Mutations in an antibody Fv modelled against a DUF4806 protein

The starting design was an antibody Fv that sat on a largely helical, positively charged face of a DUF4806 domain-containing protein from Myrmicinae ants. All structures and binding effects described here were computed from models of the complex, and none was measured. Residues are numbered sequentially along each chain, not by an antibody numbering scheme.

Target sequence: MSQIGGTTVAKNVRNIMAEIIGYEVAQAYTWTGQKKTLSMKNSKLADTIIAIVLKYDNNTIAEIEACMQEWLRRSGDRMRALKKK

Starting design: VH: EVQLQESGPSLVKPSQTLSLTCSVTGDSITSDYWSWIRKFPGNKLEYMGYIDDDGDTYYHPSLKSRISITRDTSKNQYYLQLNSVTTEDTATYYCASDDDDVWGAGTTVTVSS VL: DIVLTQSPATLSVTPGDSVSLSCRASQSVKSLLHWYQQKSHESPRLLIKYVSTSLSGIPSRFSGSGSGTDFTLSINSVETEDFGMYFCQQRGSEPITFGGGTKLEIK

Folding the sequences together gives this model.
């Protein structure tokens, strides 16, 4: 309930995705498998991440999936920024 | 409890650099993404950019040539620099946490001769 | 840039009325859309994230729906504390953008 000492769904998803997948491997995925990529949605990987995050109060699968979608989008931004160096 | 507070000048002359500080308490700036957002006269909001938990930055394309967001982890502060300002940069500037939805109170900056 | 068009620009209501605020995106933002409230002299406050997820402490009379390009914020039985500005924000594509806002005011 409180923000004091707590971790939000977004922080949990970000940390878990970065730990389990990593930003380079994430480039092989989109949420639904568009642009000749692997699909994250309904993958065993996504199911595992969802199961881990679902242990927190106030989480829904829809919210967790939206956070994962946003992380995948931002992971692409990160990789593009590194390539311009 | 996470709190953010903007500080800096309220008046900046055209062609100068606008420099603002966001002081963060109650959380480490290495544990979240931290953004700058501004609200123009007329209620238009613009997401200027953010600094991520690794210290990498991402900017609105229209600002990329003149914006810089930096941080000082020892002071738990992050900063906005906006170079070569014009009167069109007059706005209320907010710092904000992306994950926790905590905003500073905002600071109004007027760009005028 | 994805343009978010909010309508109506101003909505005048009596407390107790139920209302719907529209946000339309120029291209799909999937489910990556937030709703903010901003009262006079206050900072924006996140009400609804990712279309339909209410933040802790947000009254149940607020709800969100939609997907893709068409999104709605609904307020069942408006209370006097609800008057102010409402903004949608998309996070589906960089740059992150906001709608122009809807002002909810007393009739």
């Amino acid at each position: 309930m409180s923000q004091i000492g707590g971790t939000t769904v977004a922080k949990n998803v970000r940390n878990i995705m970065a730990e389990i997948i990593g930003y380079e491997v994430a480039q092989a995925y989109t949420w639904t498998g568009q642009k000749k990529t692997l699909s994250m949605k309904n993958s065993k990987l996504a199911d595992t991440i969802i199961a881990i995050v679902l242990k927190y109060d106030n989480n829904t699968i829809a919210e967790i999936e939206a956070c994962m979608q946003e992380w995948l989008r931002r992971s692409g931004d990160r990789m593009r920024a590194l390539k311009k160096k | 409890e996470v709190q953010l507070q903007e500080s800096g000048p309220s008046l900046v002359k055209p062609s100068q650099t606008l420099s603002l500080t966001c002081s963060v308490t109650g959380d480490s700036i290495t544990s979240d993404y931290w953004s700058w957002i501004r609200k123009f006269p007329g209620n238009k909001l613009e997401y200027m950019g953010y600094i991520d938990d690794d210290g990498d930055t991402y900017y609105h394309p229209s600002l990329k040539s003149r914006i810089s967001i930096t941080r000082d982890t020892s002071k738990n502060q992050y900063y906005l620099q906006l170079n070569s300002v014009t009167t069109e940069d007059t706005a209320t500037y907010y710092c904000a946490s992306d994950d926790d939805d905590v905003w500073g109170a905002g600071t109004t900056v007027t760009v005028s001769s | 840039d994805i343009v978010l068009t909010q309508s109506p620009a101003t909505l005048s209501v009596t407390p107790g009325d139920s209302v719907s605020l529209s946000c339309r995106a120029s291209q799909s933002v999937k489910s990556l859309l937030h709703w903010y409230q901003q009262k006079s002299h206050e900072s924006p406050r996140l009400l609804i994230k990712y279309v339909s997820t209410s933040l802790s402490g947000i009254p149940s009379r607020f709800s969100g729906s939609g997907s893709g390009t068409d999104f709605t914020l609904s307020i069942n039985s408006v209370e006097t504390e609800d008057f102010g500005m409402y903004f949608c924000q998309q996070r589906g594509s960089e740059p992150i953008t906001f709608g122009g806002g809807t002002k909810l005011e007393i009739k």

The heavy chain met the target mainly with acidic side chains. Heavy Asp27, Asp32 and Asp100 formed salt bridges with target Lys11, heavy Asp53 and Asp99 with target Arg14, heavy Asp98 with target Arg74, and heavy Asp52, Asp53 and Asp54 with target Arg78. Heavy Tyr33 lay against target Arg14 and Arg74. Light Leu32, Tyr50, Arg91 and Glu94 lined the target helix along the stretch from Ala66 to Arg73. Each design was made from, and compared with, the best one so far, called the baseline.

With heavy D27W + light G92N, computed binding went down. Heavy Asp27 in CDR-H1 had formed a salt bridge with target Lys11, whereas tryptophan only rested against Lys11 and Met1. Light position 92 grazed target Arg73 both before and after. The lost charge pair was the likelier cause, although the two mutations were not separated.

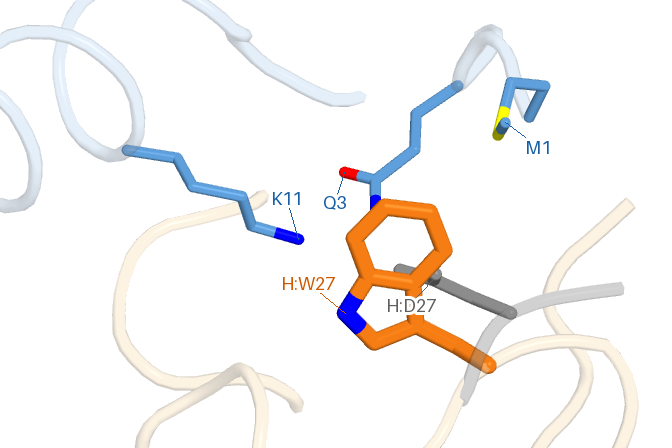
Heavy D27W near target Met1, Gln3 and Lys11, with the old side chain in gray, the new one in orange and target residues in blue. These views use one predicted model apiece and draw its polar contacts as dashes; a bond that most other predictions lack is treated as absent in the text.

Heavy D32I was expected to reduce affinity. Isoleucine kept this CDR-H1 position in contact with target Lys11 but could not form the aspartate's salt bridge. Heavy Asp99 also lost contact with target Ala10, while heavy Tyr50 gained a hydrogen bond to target Arg74. Nonpolar contact with the lysine appeared to be a poor substitute for pairing with its charge.

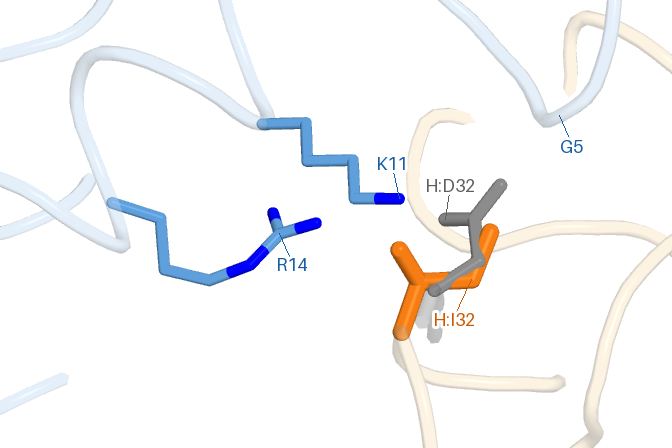
Heavy D32I with target Gly5, Lys11 and Arg14.

Light L32T + Y50R sent computed binding sharply down. Light Leu32 in CDR-L1 had lain against target Gln69 and Glu70, and light Tyr50 in CDR-L2 had covered target Ala66 and Cys67 while hydrogen-bonding to Glu70. The design could not be placed reliably on the target, so its new contacts were unknown. Making both side chains more polar may have weakened a shared packing surface.

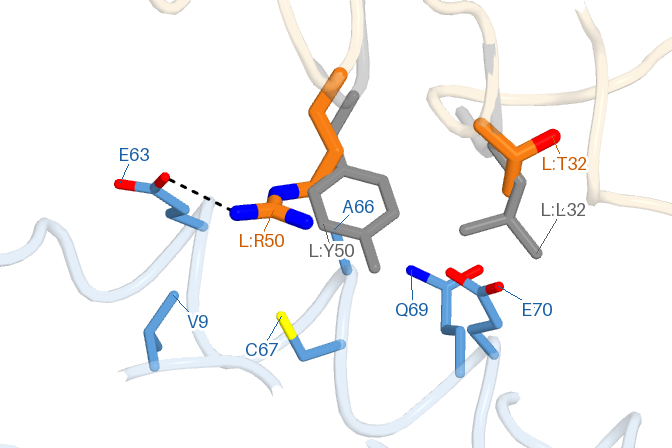
Light L32T + Y50R with target Val9, Glu63, Ala66, Cys67, Gln69 and Glu70.

Light R91Y was expected to reduce affinity greatly. The CDR-L3 arginine had lain along target Glu70, formed a salt bridge with it and made a backbone hydrogen bond with target Arg73. Tyrosine removed a positive charge from beside target Arg74, but it also gave up the ion pair with Glu70, which probably mattered more. No dependable binding arrangement emerged.

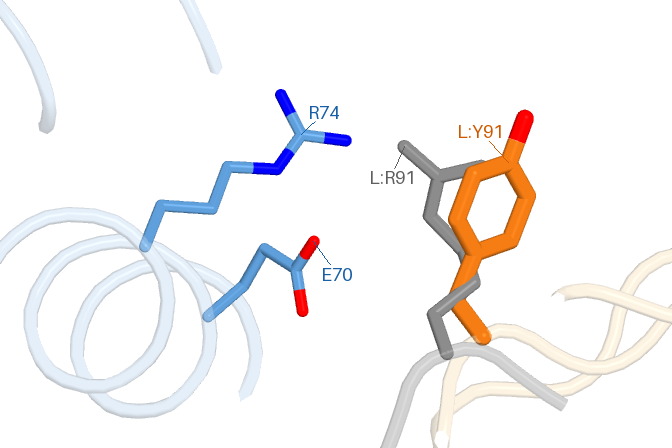
Light R91Y with target Glu70 and Arg74.

Computed binding went down with light R91H, and the position of the Fv was again uncertain. Histidine is shorter than arginine and mostly uncharged at neutral pH. The result suggested that polarity alone could not replace the reach and charge that had engaged target Glu70.

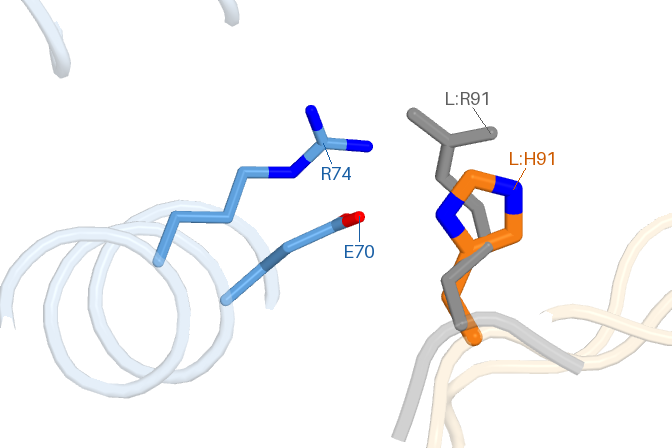
Light R91H with target Glu70 and Arg74.

Heavy D100E left computed binding essentially unchanged. The longer CDR-H3 side chain kept the salt bridge with target Lys11 and added some packing against it. Either acid seemed to serve here, and the starting design remained the baseline.

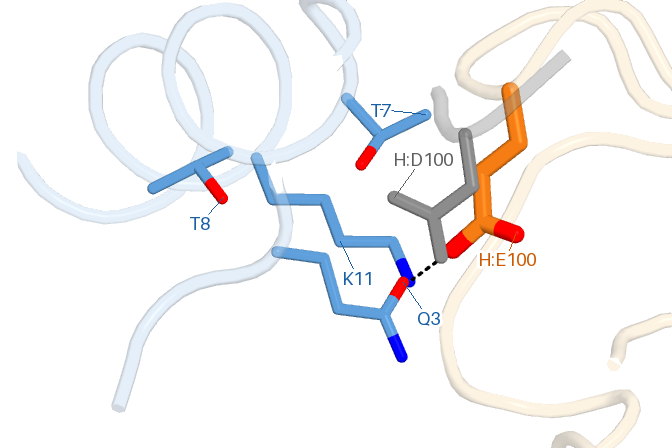
Heavy D100E with target Gln3, Thr7, Thr8 and Lys11.

For light Y50L + R91L, computed binding went far down, and the model did not settle on a reliable complex. Leucine could supply neither the tyrosine's hydrogen bond nor the arginine's salt bridge to target Glu70. Leaving that carboxylate without these partners was a plausible cause, but the share of each mutation was unknown.

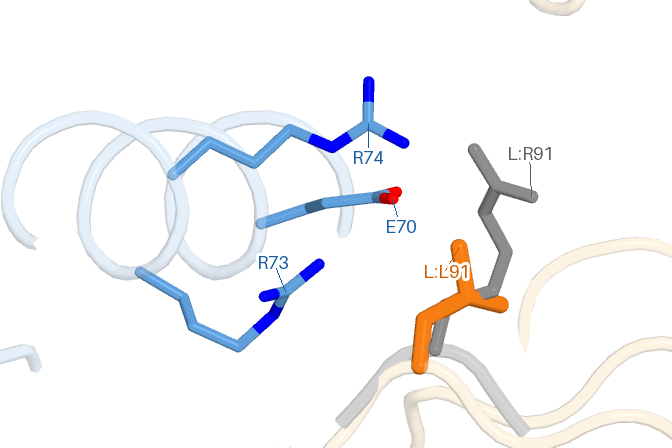
Light R91L, laid onto the earlier design's pose, with target Glu70, Arg73 and Arg74.

Heavy Y33F + light R91Y was expected to reduce affinity by a large margin. Phenylalanine kept the CDR-H1 ring that had lain against target Arg14 and Arg74, but lacked the hydroxyl for hydrogen bonding to target Arg78. The new contacts could not be established. Since light R91Y alone had already caused a large predicted loss, this design said little about the hydroxyl.

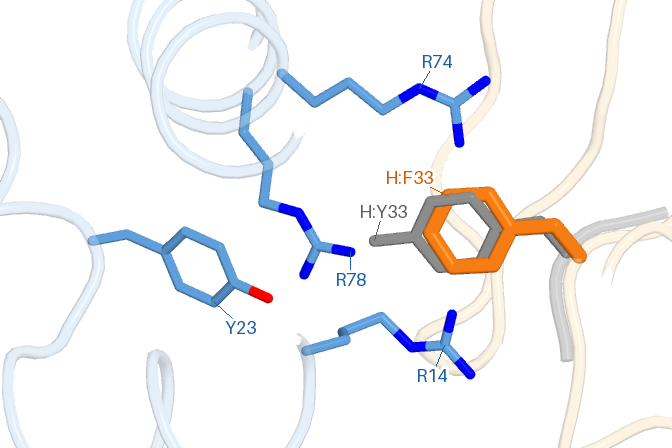
Heavy Y33F, laid onto the earlier design's pose, with target Arg14, Tyr23, Arg74 and Arg78.

With heavy D98E + D99E, computed binding went up. Both CDR-H3 residues kept their charge and grew by one methylene. Heavy Glu99 retained the salt bridge with target Arg14 and the contacts with Ala10 and Lys11, and added packing against Arg14 and a backbone hydrogen bond with Thr8. Heavy Glu98 still paired with target Arg74, though it came close to the like-charged Glu70. Heavy Ser31 gained a backbone hydrogen bond with target Lys11, while light Lys49 lost its salt bridge with target Glu63 and light Leu32 left target Glu70. The extra reach probably improved the fit, though neither mutation was tested alone. This design became the baseline.

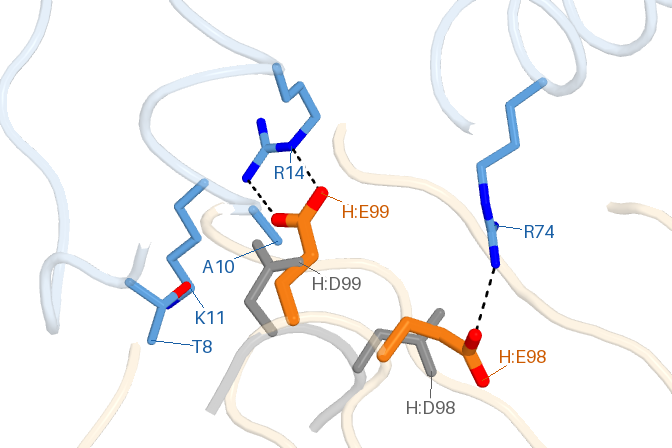
Heavy D98E + D99E with target Thr8, Ala10, Lys11, Arg14 and Arg74.

Light L32Q was expected to reduce affinity substantially. In the baseline, leucine sat against target Ala66 and Gln69, and glutamine exchanged that packing for a hydrogen bond to the Ala66 backbone. Light Lys49 regained its salt bridge with target Glu63, and light Tyr50 also reached Glu63, without making up the loss. Like the earlier threonine design, this one suggested that the site suited a nonpolar side chain.

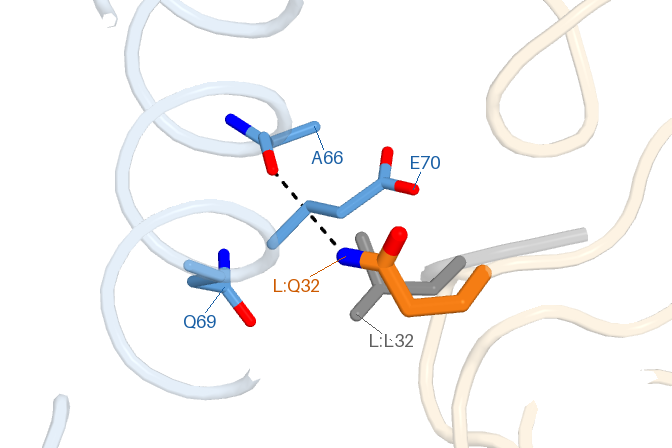
Light L32Q with target Ala66, Gln69 and Glu70.

Heavy D56N + light K30S was expected to enhance affinity. Light Lys30 in CDR-L1 had only skimmed target Gln34 and Gln69, whereas serine hydrogen-bonded to Gln69. Heavy position 56 in CDR-H2 gave up a salt bridge with target Lys85 and only brushed Arg78, Leu82 and Lys85 as asparagine. Heavy Asp54 took over packing against target Arg78 from heavy Tyr58. The new hydrogen bond and the removal of a lysine near a basic target may have helped, while an ion pair with the terminal Lys85 may have been worth little. Both mutations entered the baseline, with their separate effects unresolved.

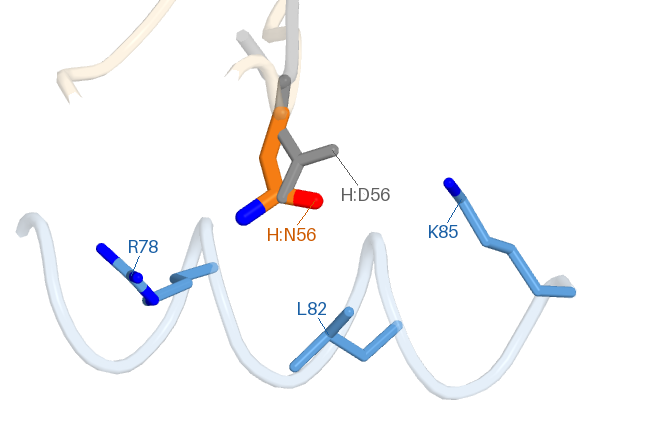
Heavy D56N with target Arg78, Leu82 and Lys85.

Computed binding went steeply down with heavy D27F + D32W. The rings made new contacts, heavy Phe27 with target Met1 and Ile4, and heavy Trp32 with target Thr7, Ala10, Lys11 and Arg14. However, both positions lost their salt bridges with Lys11, and heavy Glu99 lost its hold on Lys11 and Arg14, perhaps crowded out by the tryptophan. Added hydrophobic contact apparently did not compensate for the broken charge network.

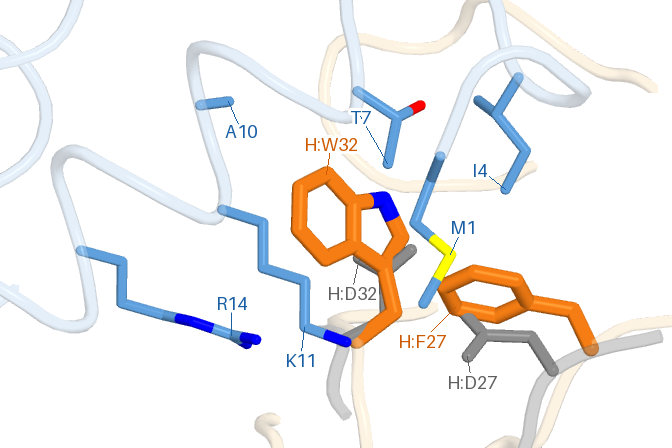
Heavy D27F + D32W with target Met1, Ile4, Thr7, Ala10, Lys11 and Arg14.

Heavy N56Q + E99Q was expected to reduce affinity. Position 56 remained at the margin, now close to target Ala81 and Leu82. Heavy Gln99 kept only the contact with target Ala10, losing those with Thr8, Lys11 and Arg14, including the salt bridge. Heavy Asp32 also lost its salt bridge with target Lys11. Because glutamine is about the size of glutamate, these changes pointed to the charge at position 99, although the second mutation may have contributed.

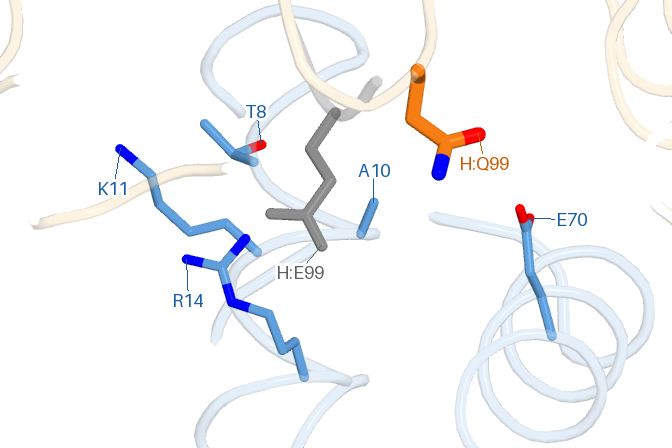
Heavy E99Q with target Thr8, Ala10, Lys11, Arg14 and Glu70.

Light S93E made computed binding go up. The CDR-L3 serine had lightly touched target Arg73, and the glutamate made no consistent target contact, so direct interactions did not explain the gain. Elsewhere, heavy Glu99 added a salt bridge with target Arg74, light Tyr50 spread onto target Glu63 and Glu70, and heavy Glu98 no longer sat close to Glu70. The added negative charge may have acted at a distance or shifted the Fv slightly. The mutation was carried into the baseline.

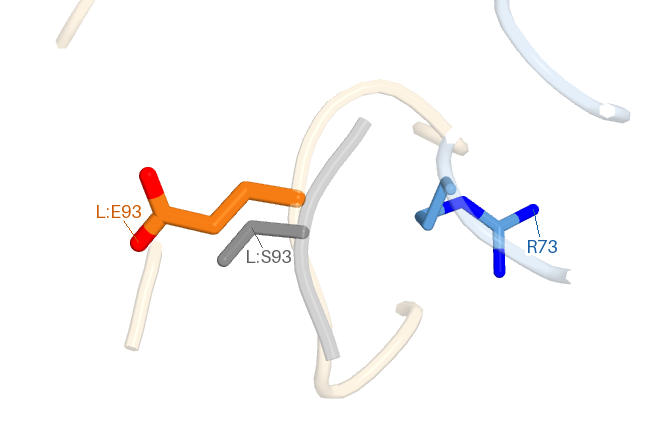
Light S93E with target Arg73.

For heavy N56T + T57S, computed binding went down. In the current baseline, heavy Asn56 rested on target Ala81 and hydrogen-bonded to Lys85. Threonine kept only a faint contact with Ala81, and serine at position 57 lost its predecessor's slight contact with the same residue. Heavy Tyr50 moved from target Asp77 to Arg74, and heavy Glu99 lost its salt bridge with Arg74. The CDR-H2 edge seemed to fit less well, despite new contacts from heavy Tyr33 and Tyr58 to target Arg78.

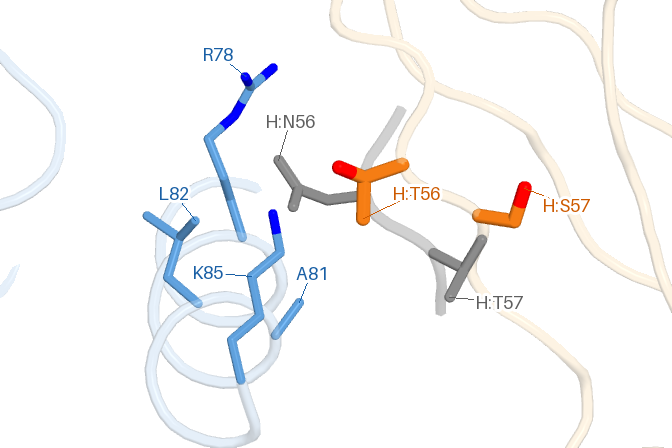
Heavy N56T + T57S with target Arg78, Ala81, Leu82 and Lys85.

Heavy Y58L + light T53V was expected to reduce affinity. Heavy Leu58 in CDR-H2 still lay against target Asp77, and light Val53 in CDR-L2 met target Glu63 more fully than threonine had. However, heavy Tyr50 lost its packing against Asp77, light Tyr50 its contact with Glu63, and heavy Glu99 its salt bridge with target Arg74. Both mutations removed a hydroxyl near an acidic residue, but the contacts did not show which was responsible.

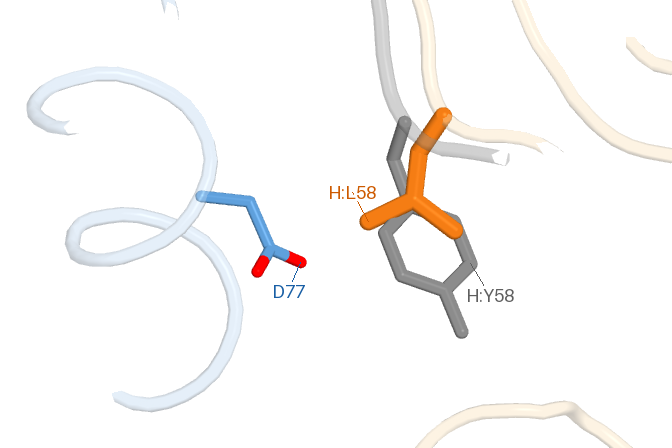
Heavy Y58L with target Asp77.

With light Y50R, computed binding went down. Tyrosine had spanned target Glu63, Ala66, Cys67 and Glu70 and hydrogen-bonded to Glu70. Arginine formed a salt bridge with Glu63 but kept only Glu63 and Ala66 as neighbours. The hydrogen bonds from heavy Glu99 to target Thr8 and from light Ser30 to target Gln69 also disappeared. Further salt bridges, from light Lys49 to target Glu63 and light Glu94 to target Arg80, did not offset this, suggesting that the ring's broad coverage of the helix was worth more.

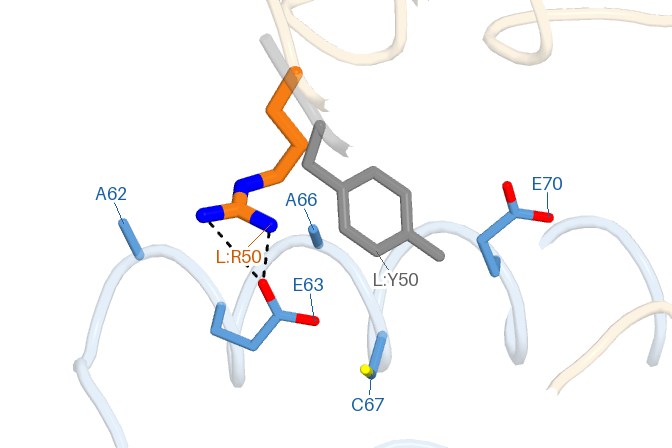
Light Y50R with target Ala62, Glu63, Ala66, Cys67 and Glu70.

The best design overall carried heavy D56N + D98E + D99E and light K30S + S93E. Its computed binding was far above that of the starting design, and its interface was predicted with confidence.

Final design: VH: EVQLQESGPSLVKPSQTLSLTCSVTGDSITSDYWSWIRKFPGNKLEYMGYIDDDGNTYYHPSLKSRISITRDTSKNQYYLQLNSVTTEDTATYYCASEEDDVWGAGTTVTVSS VL: DIVLTQSPATLSVTPGDSVSLSCRASQSVSSLLHWYQQKSHESPRLLIKYVSTSLSGIPSRFSGSGSGTDFTLSINSVETEDFGMYFCQQRGEEPITFGGGTKLEIK

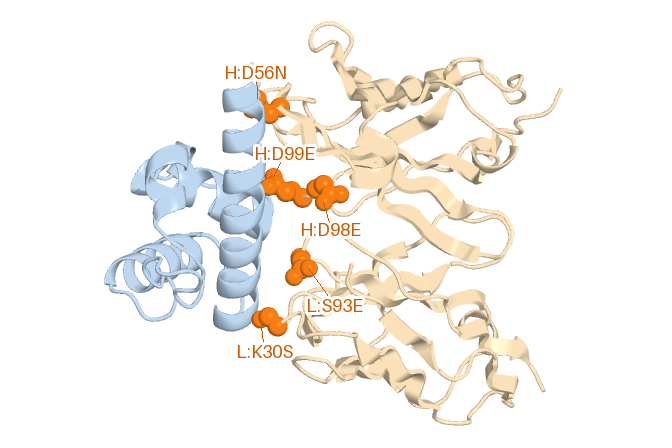
The whole final complex, with the target in pale blue, the binder in pale orange and the side chains that differ from the start as orange spheres.

Overall, the predictions favored an acidic heavy-chain surface facing target Lys11, Arg14, Arg74 and Arg78. It comprised aspartates at heavy 27 and 32, either acid at heavy 100, and the glutamate pair at heavy 98 and 99, with Glu99 making the direct contacts. Heavy Asp52, Asp53 and Asp54 held target Arg78 but were never varied. On the light chain, the models preferred nonpolar Leu32 and aromatic Tyr50 against the helix around target Ala66, and long, positive Arg91 at target Glu70. At the edges they favored heavy Asn56 together with light Ser30, as well as light Glu93, and no advantage emerged from replacing heavy Tyr58. Predicted binding suffered when acids near target Lys11 and Arg14 gave way to hydrophobic or neutral residues, when light position 32 became polar, and when target Glu70 lost its tyrosine or arginine partner. Salt bridges to target Glu63 did not make up for such losses.